# Nanobody variants against a MarR family regulator

The target was a MarR family EPS-associated transcriptional regulator from Pseudomonadota.

Target sequence: MTPAEQVHLRILRIVEEEPQINQRQLAERLGASLGKTNYLLKALLNKGYIKAGSFLRAEDKLKYAYLLTPEGLGAKLRLTRNYLARKEEEYVAMKVEIERMRAELAAQDDQGKETKH

Starting nanobody sequence: QLQLQESGPGLVKPSETLSLTCTVSGGSVSTPFVLWGWIRQPPGKGLEWIGHILDGRETNYEPSLENRVTISVDTSKNQFSLKLSSVTAADTAVYYCARFDLQDSELHRGQGTLVTVSS

The predicted pose of the binder on its target:
């Protein structure tokens, strides 16, 4: 899973959660420049994962919002599965490292019964 | 200062094509990350989104209208347009062109033009 794909997944989640977010607000959420945020959004629009749509929230004005397309929802789910698999691998590796460190300390405690270190 | 001005016939016969143009001044129709769109308000009803075009190529239309609507840009005249085919009396409304800036969520709207569909 590339760094770009991780950022795409994060943007797709933010857009789904906050469909009315503008590019300045998204840049703040991402900790990225407005220019980088514009580039990333354009990439998702060009891939067809999101579209800019409108819907009425109040009788007296229109609201514009980002919408996930069917392709965008599919990409979000695929990227979520890939991200989860990576995190599970990291978790297993961390568990193994922790168990190794506990075994090392247990062996030192056995030696410590005979000599102080 | 940015200004949007609608133009086109105020009377259209049933089954014909409604054609409107929006002239943009104080800005460019080629500005990136801007939605150029059309909205309407039928008599006694609320505003209805018709559709928009992004970056001169990516269109999105109201699903109930999408088979009858075309939105396009003419960069040489700094204009964008609406064509709505096969009109009926239900298409009588005040039509507005609009600019929505995706960077800051600013919406600019024209003054509107009444289009009546009548024999």
């Amino acid at each position: 899973m590339t760094p770009a794909e991780q950022v795409h997944l994060r943007i797709l989640r933010i857009v789904e959660e906050e469909p009315q977010i503008n590019q300045r607000q998204l840049a703040e959420r991402l900790g990225a420049s407005l220019g980088k945020t514009n580039y990333l959004l354009k990439a998702l629009l060009n891939k067809g994962y999101i579209k800019a749509g409108s819907f009425l929230r109040a009788e007296d004005k229109l609201k514009y919002a980002y919408l996930l397309t069917p392709e965008g929802l599919g990409a979000k789910l695929r990227l979520t599965r890939n991200y989860l698999a990576r995190k599970e691998e990291e978790y297993v590796a961390m568990k193994v490292e922790i168990e190794r460190m506990r075994a090392e300390l247990a062996a030192q405690d056995d030696q410590g019964k005979e000599t102080k270190h | 200062q940015l200004q949007l001005q609608e133009s086109g016939p105020g009377l259209v016969k049933p089954s014909e094509t409604l054609s409107l143009t929006c002239t943009v001044s104080g800005g460019s129709v080629s500005t990136p990350f801007v939605l150029w769109g059309w909205i309407r308000q039928p008599p006694g009803k609320g505003l209805e989104w018709i559709g928009h075009i992004l970056d001169g190529r990516e269109t999105n239309y109201e699903p109930s209208l999408e088979n009858r609507v075309t939105i396009s840009v003419d960069t040489s005249k700094n204009q964008f347009s609406l064509k709505l085919s096969s009109v009926t009396a239900a298409d009588t409304a005040v039509y507005y062109c609009a600019r929505f800036d995706l960077q800051d969520s600013e919406l600019h709207r024209g003054q509107g033009t009444l289009v009546t569909v009548s024999s």

All structures and effects on binding were computed with a model, and none was measured.

## 1. S105→I

S105→I in CDR3 was predicted to weaken binding greatly. The serine had hydrogen-bonded to target N22, which an isoleucine side chain cannot do, and the candidate could not be placed reliably on the target.

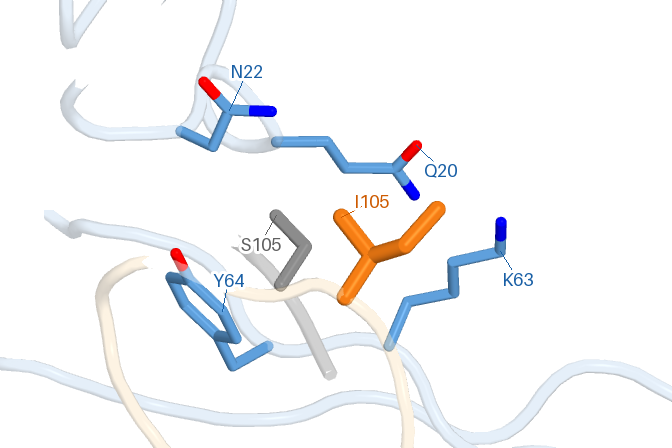
S105→I near target N22 and Y64, with the old side chain gray, the new one orange and target residues blue. In every panel, a dashed line is a polar contact in that particular model; the text goes by what most predictions agree on, which may be fewer bonds.

## 2. Q103→Y

Q103→Y in CDR3 was strongly disfavored by the calculation. The glutamine had rested against target Q23 and shared a backbone hydrogen bond with target R24. No dependable complex emerged with tyrosine, perhaps because the ring was too bulky.

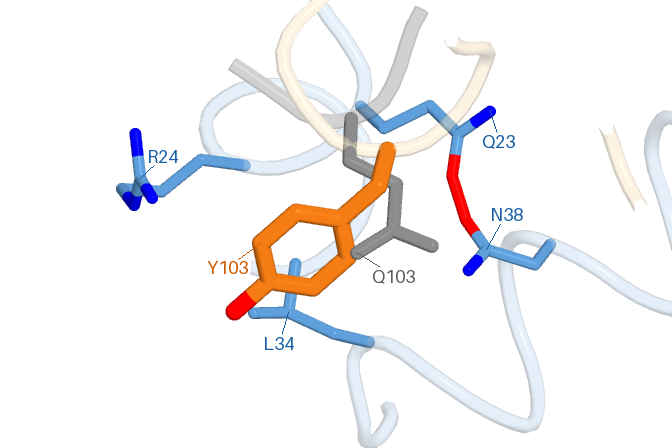
Q103→Y beside target Q23, R24 and L34.

## 3. F33→L/E58→D

With F33→L/E58→D, the nanobody was much less likely to bind, by the model. F33 in CDR1 had touched target Q23, N38 and K42, whereas E58 in CDR2 had no stable partner. The new binding geometry was uncertain, and the two effects could not be separated.

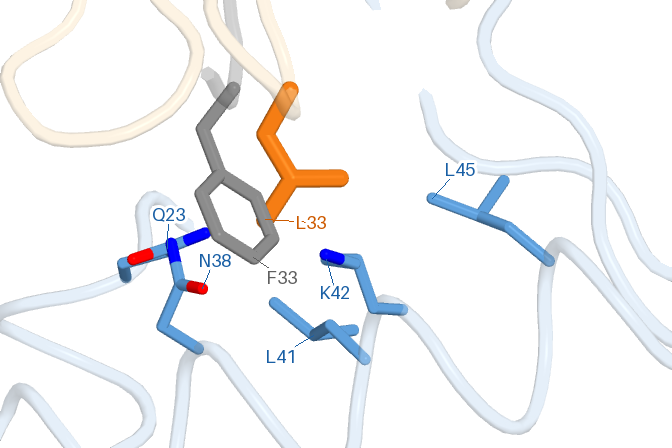
F33→L among target Q23, N38 and K42.

## 4. L35→F

L35→F in CDR1 was computed to be highly unfavorable. The leucine had lain against target Y64. Phenylalanine is also hydrophobic but gave no trustworthy placement, suggesting that size or shape mattered here.

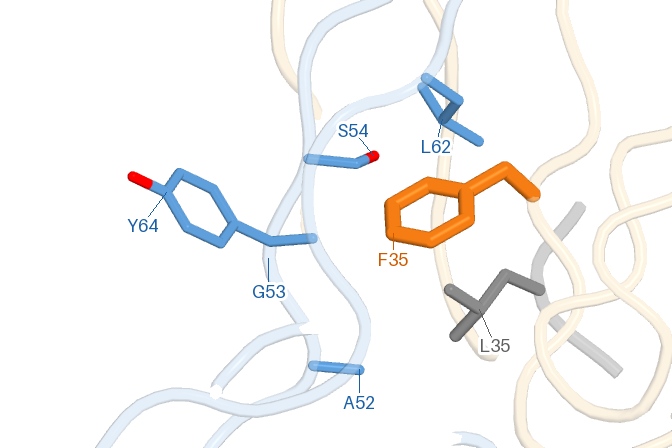
L35→F near target S54, L62 and Y64.

## 5. S105→N

For S105→N, predicted binding fell steeply. Asparagine could in principle replace the serine's hydrogen bond to target N22, yet the model found no convincing arrangement. Polarity alone was apparently insufficient.

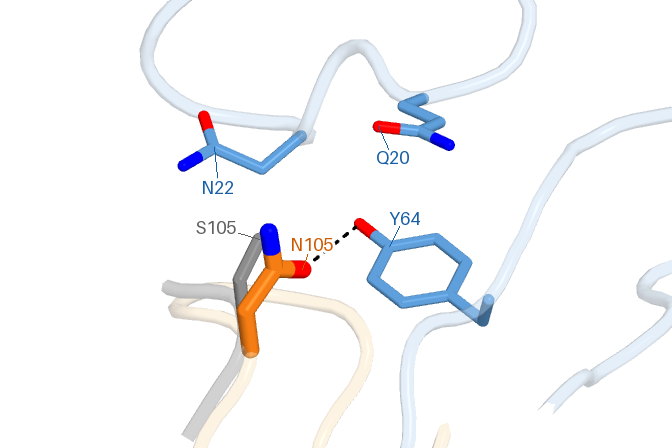
S105→N with target Q20, N22 and Y64.

## 6. F33→I

F33→I was heavily disfavored by the calculation. The complex became uncertain, possibly because a smaller, branched side chain could not reproduce the ring's contact with target Q23, N38 and K42.

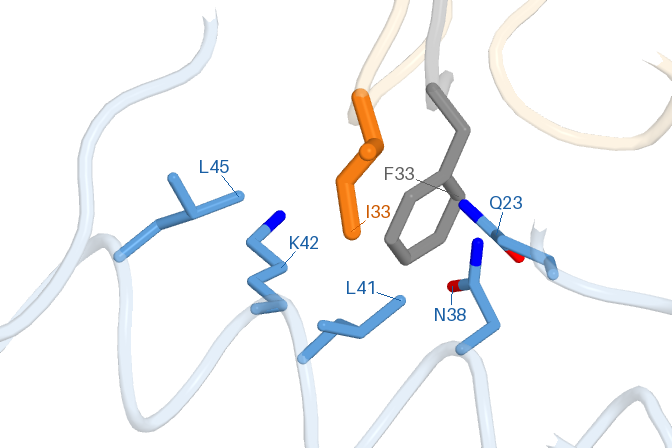
F33→I facing target Q23, N38 and K42.

## 7. Q103→V

Q103→V was predicted to strengthen binding, and this candidate replaced the start as the parent sequence. Valine kept the backbone hydrogen bond to target R24, added one to Q23, and nestled against target Q23, R24 and L34. Its branched side chain favors an extended backbone, which may have helped this pairing.

The nanobody also shifted: its L102 reached target Y66, while its L35 and F100 left target Y64.

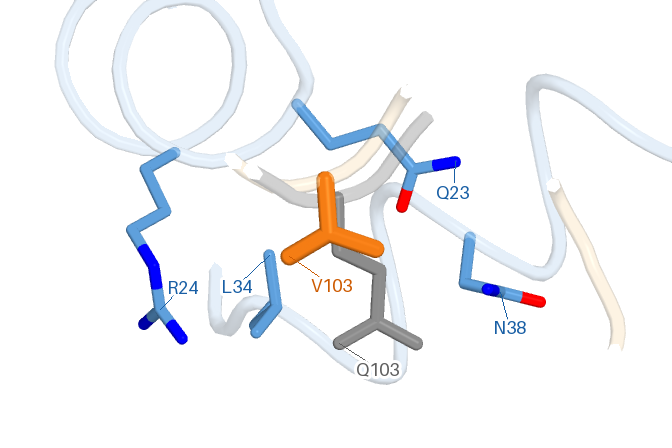
Q103→V beside target Q23, R24 and L34.

## 8. S105→F

S105→F was computed to be very unfavorable. It removed the hydroxyl that bonded to target N22 and left the binding mode unresolved. A large ring probably suited this polar site poorly.

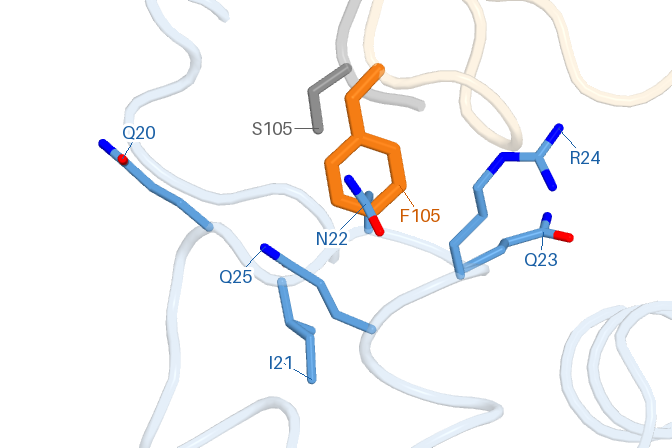
S105→F laid onto the earlier design's pose, near target Q20, N22 and R24.

## 9. E58→Y

E58→Y was favored by the calculation and entered the parent sequence. Glutamate had only grazed target L45; tyrosine lay against it and hydrogen-bonded to target N46. A ring with a polar tip plausibly suited these adjacent nonpolar and polar helix residues. Elsewhere, binder L47 met target L56, binder L102 met target Y64, and binder H52 gained a hydrogen bond to target S54.

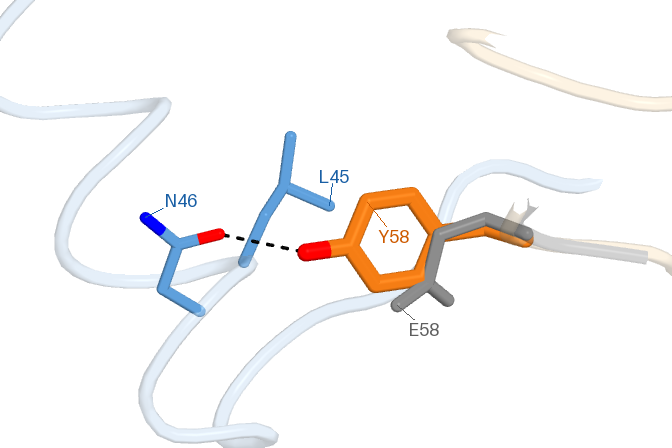
E58→Y alongside target L45 and N46.

## 10. S105→G

S105→G made the nanobody less likely to bind, by the model. In the parent sequence, the serine hydrogen-bonded to both target N22 and Y64 and leaned on Y64. Glycine, lacking a side chain, merely brushed N22. The salt bridge from binder D104 to target R24 also disappeared.

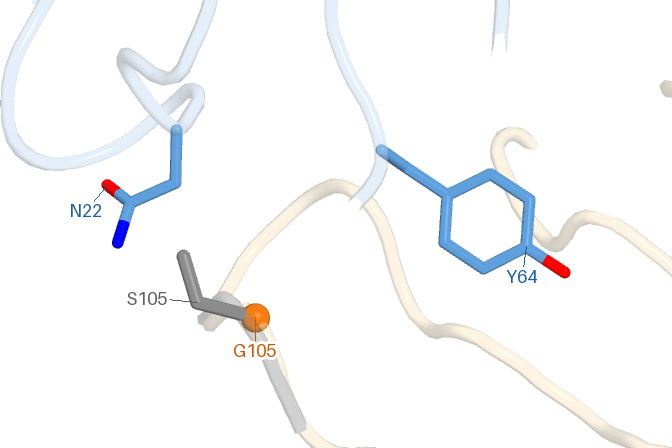
S105→G near target N22 and Y64.

## 11. L102→D

L102→D in CDR3 was predicted to weaken binding sharply. Aspartate retained the leucine's backbone bond to target Q23 and its contacts with target Y64 and Y66, even adding a hydrogen bond to Y66. However, hydrogen bonds from binder V103 to target R24 and binder S105 to target Y64 were lost. Burying a charge against aromatic rings probably cost more than the new bond returned.

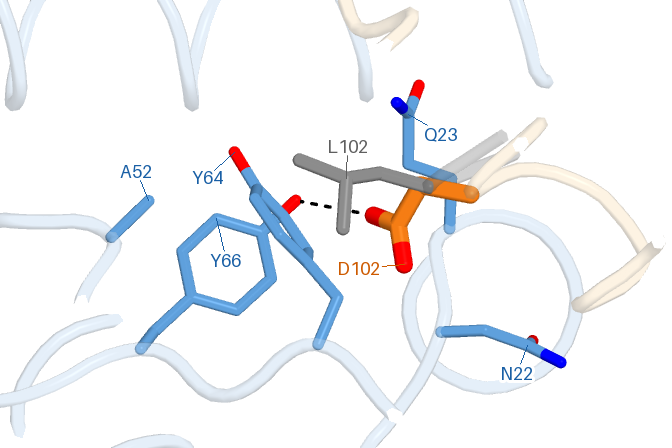
L102→D among target Q23, Y64 and Y66.

## 12. L102→Q

L102→Q was computed to be strongly unfavorable. Glutamine hydrogen-bonded to target Y66 but lost contact with target Y64, and binder S105 lost its bond to that residue. Since a neutral amide also fared badly, the site appeared to prefer a hydrophobic side chain.

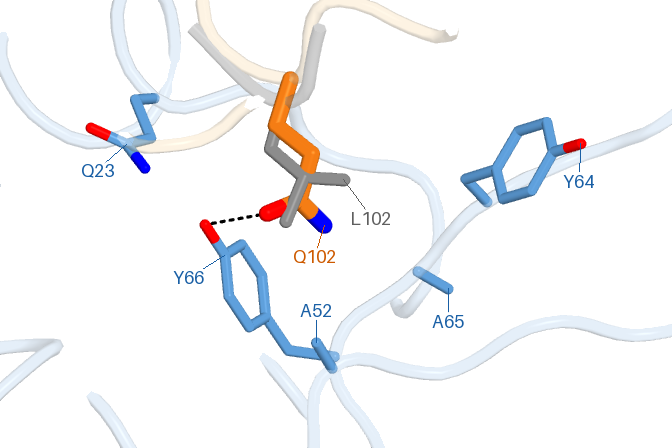
L102→Q with target Q23, Y64 and Y66.

## 13. V103→W

The V103→W candidate was far less likely to bind, by the model. Valine had touched target L34 while its backbone bonded to target R24. Tryptophan yielded no credible complex, and its bulk may have obstructed this close approach.

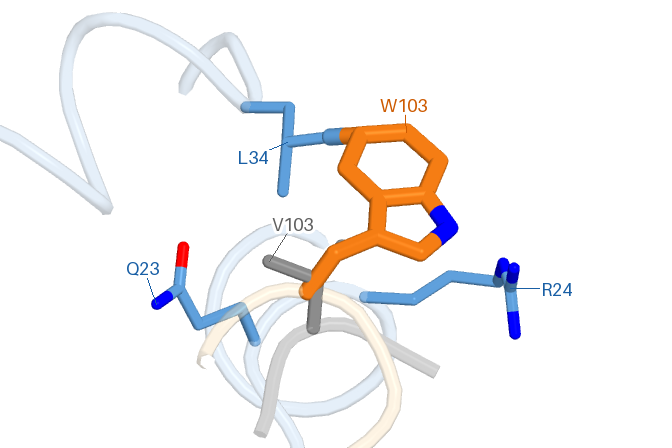
V103→W beside target Q23, R24 and L34.

## 14. H52→T

H52→T in CDR2 was disfavored by the calculation. Histidine had hydrogen-bonded to target S54 and the backbone of target A52. Threonine instead bonded to the backbone of target G53 and touched target F55. The nanobody moved, gaining some contacts but losing others, including that of its L102 with target Y64. The shorter side chain may have been unable to bridge the same strand residues.

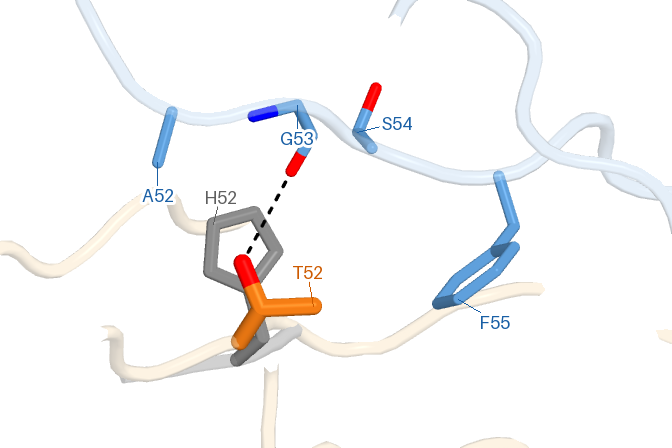
H52→T along target A52, G53, S54 and F55.

## 15. H52→I/S105→Y

Together, H52→I/S105→Y were predicted to weaken binding severely. The histidine had hydrogen-bonded to target A52 and S54, and the serine to target N22 and Y64. With both replaced and no reliable structure, the loss could not be apportioned.

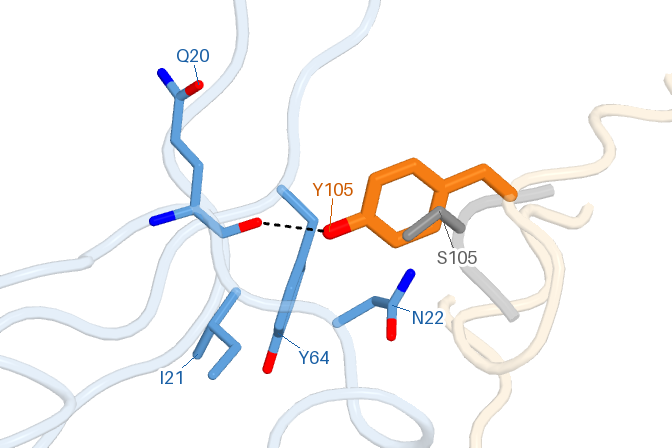
S105→Y near target Q20, N22 and Y64.

## 16. R57→E/V103→Y

R57→E/V103→Y was strongly disfavored by the calculation. Binder position 57 gave up only a marginal contact with target N46, and Y103 kept the backbone bond to target R24 and the contact with target L34. Its CDR3 neighbors fared worse: L102 left target Y66, D104 lost its salt bridge, and S105 lost its bond to target Y64. The ring may have disturbed the loop, although the charge reversal could also have contributed.

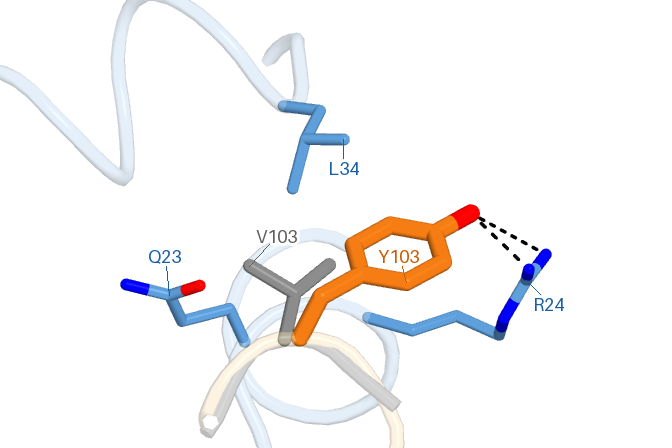
V103→Y with target Q23, R24 and L34.

## 17. F100→V/L107→Y

F100→V/L107→Y was computed to be favorable, and both CDR3 substitutions joined the parent sequence. Valine preserved the phenylalanine's contacts with target L62 and Y64, while tyrosine kept the leucine's contact with target L62 and also reached K61.

Binder L35 regained target Y64, binder I39 replaced binder L47 against target L56, and binder N60 bonded to the backbone of target A52, although the binder's D104 salt bridge was lost. Redistributing bulk may have improved the fit against the target strands, but neither substitution was tested alone.

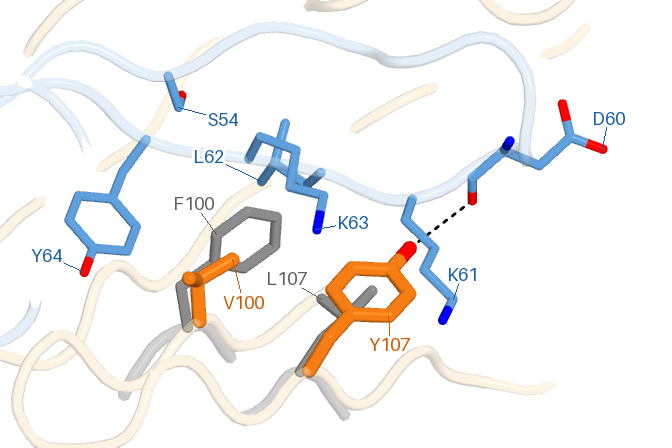
F100→V/L107→Y near target K61, L62 and Y64.

## 18. F33→L

F33→L on its own was predicted to weaken binding. The phenylalanine now spanned target Q23, N38, L41, K42 and L45. Leucine retained all but L45, consistent with a shorter reach along the helix.

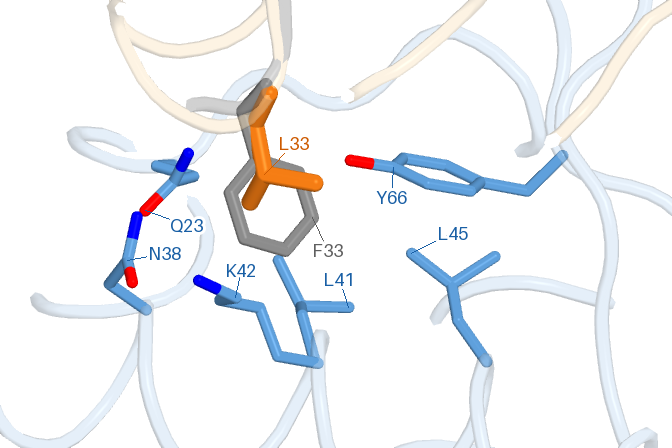
F33→L facing target Q23, N38, L41, K42 and L45.

## 19. F33→I

With F33→I, binding was less likely, by the model. Isoleucine kept target L45 but lost target Q23, and binder N60 no longer bonded to target A52. Neither aliphatic replacement seemed broad enough to cover the whole patch.

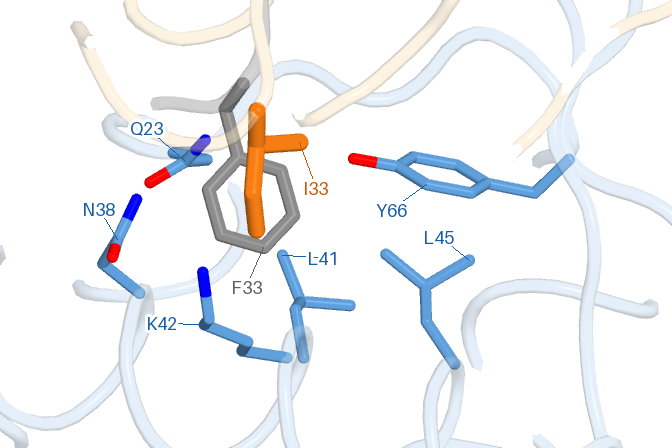
F33→I among target Q23, N38, L41, K42 and L45.

## The best candidate and what the target favored

Candidate 17, carrying E58→Y/F100→V/Q103→V/L107→Y, ranked highest. It was predicted to bind far better than the start, with a confidently modelled interface.

Final sequence: QLQLQESGPGLVKPSETLSLTCTVSGGSVSTPFVLWGWIRQPPGKGLEWIGHILDGRYTNYEPSLENRVTISVDTSKNQFSLKLSSVTAADTAVYYCARVDLVDSEYHRGQGTLVTVSS

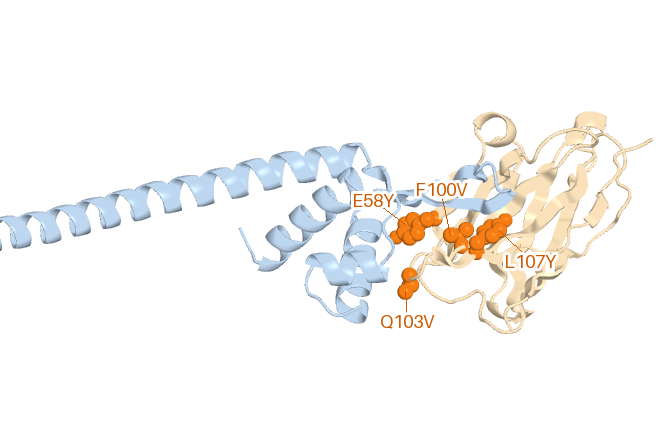
The final complex, with the target pale blue, the binder pale orange and side chains that differ from the start as orange spheres.

In CDR3, the predictions favored backbone pairing with target Q23 and R24, supported by a compact valine at binder position 103 and a hydrophobic leucine at 102 against target Y64 and Y66. At 105, serine's small hydroxyl, bonded to target N22 and Y64, outranked every alternative tried. Binder V100 and Y107 were favored as a pair around target L62.

Along the target helix, the model preferred aromatic binder residues: F33 spanning target N38 to L45, and Y58 touching target L45 while bonding to N46. At target strand residues A52 to S54, it preferred the hydrogen bonds of binder H52. Binder W49 also bonded to target S54, but was never varied.

The predictions argued against large rings at binder positions 35 and 103, polar side chains at 102, smaller residues at 33 and 52, and either enlarging or removing the side chain at 105.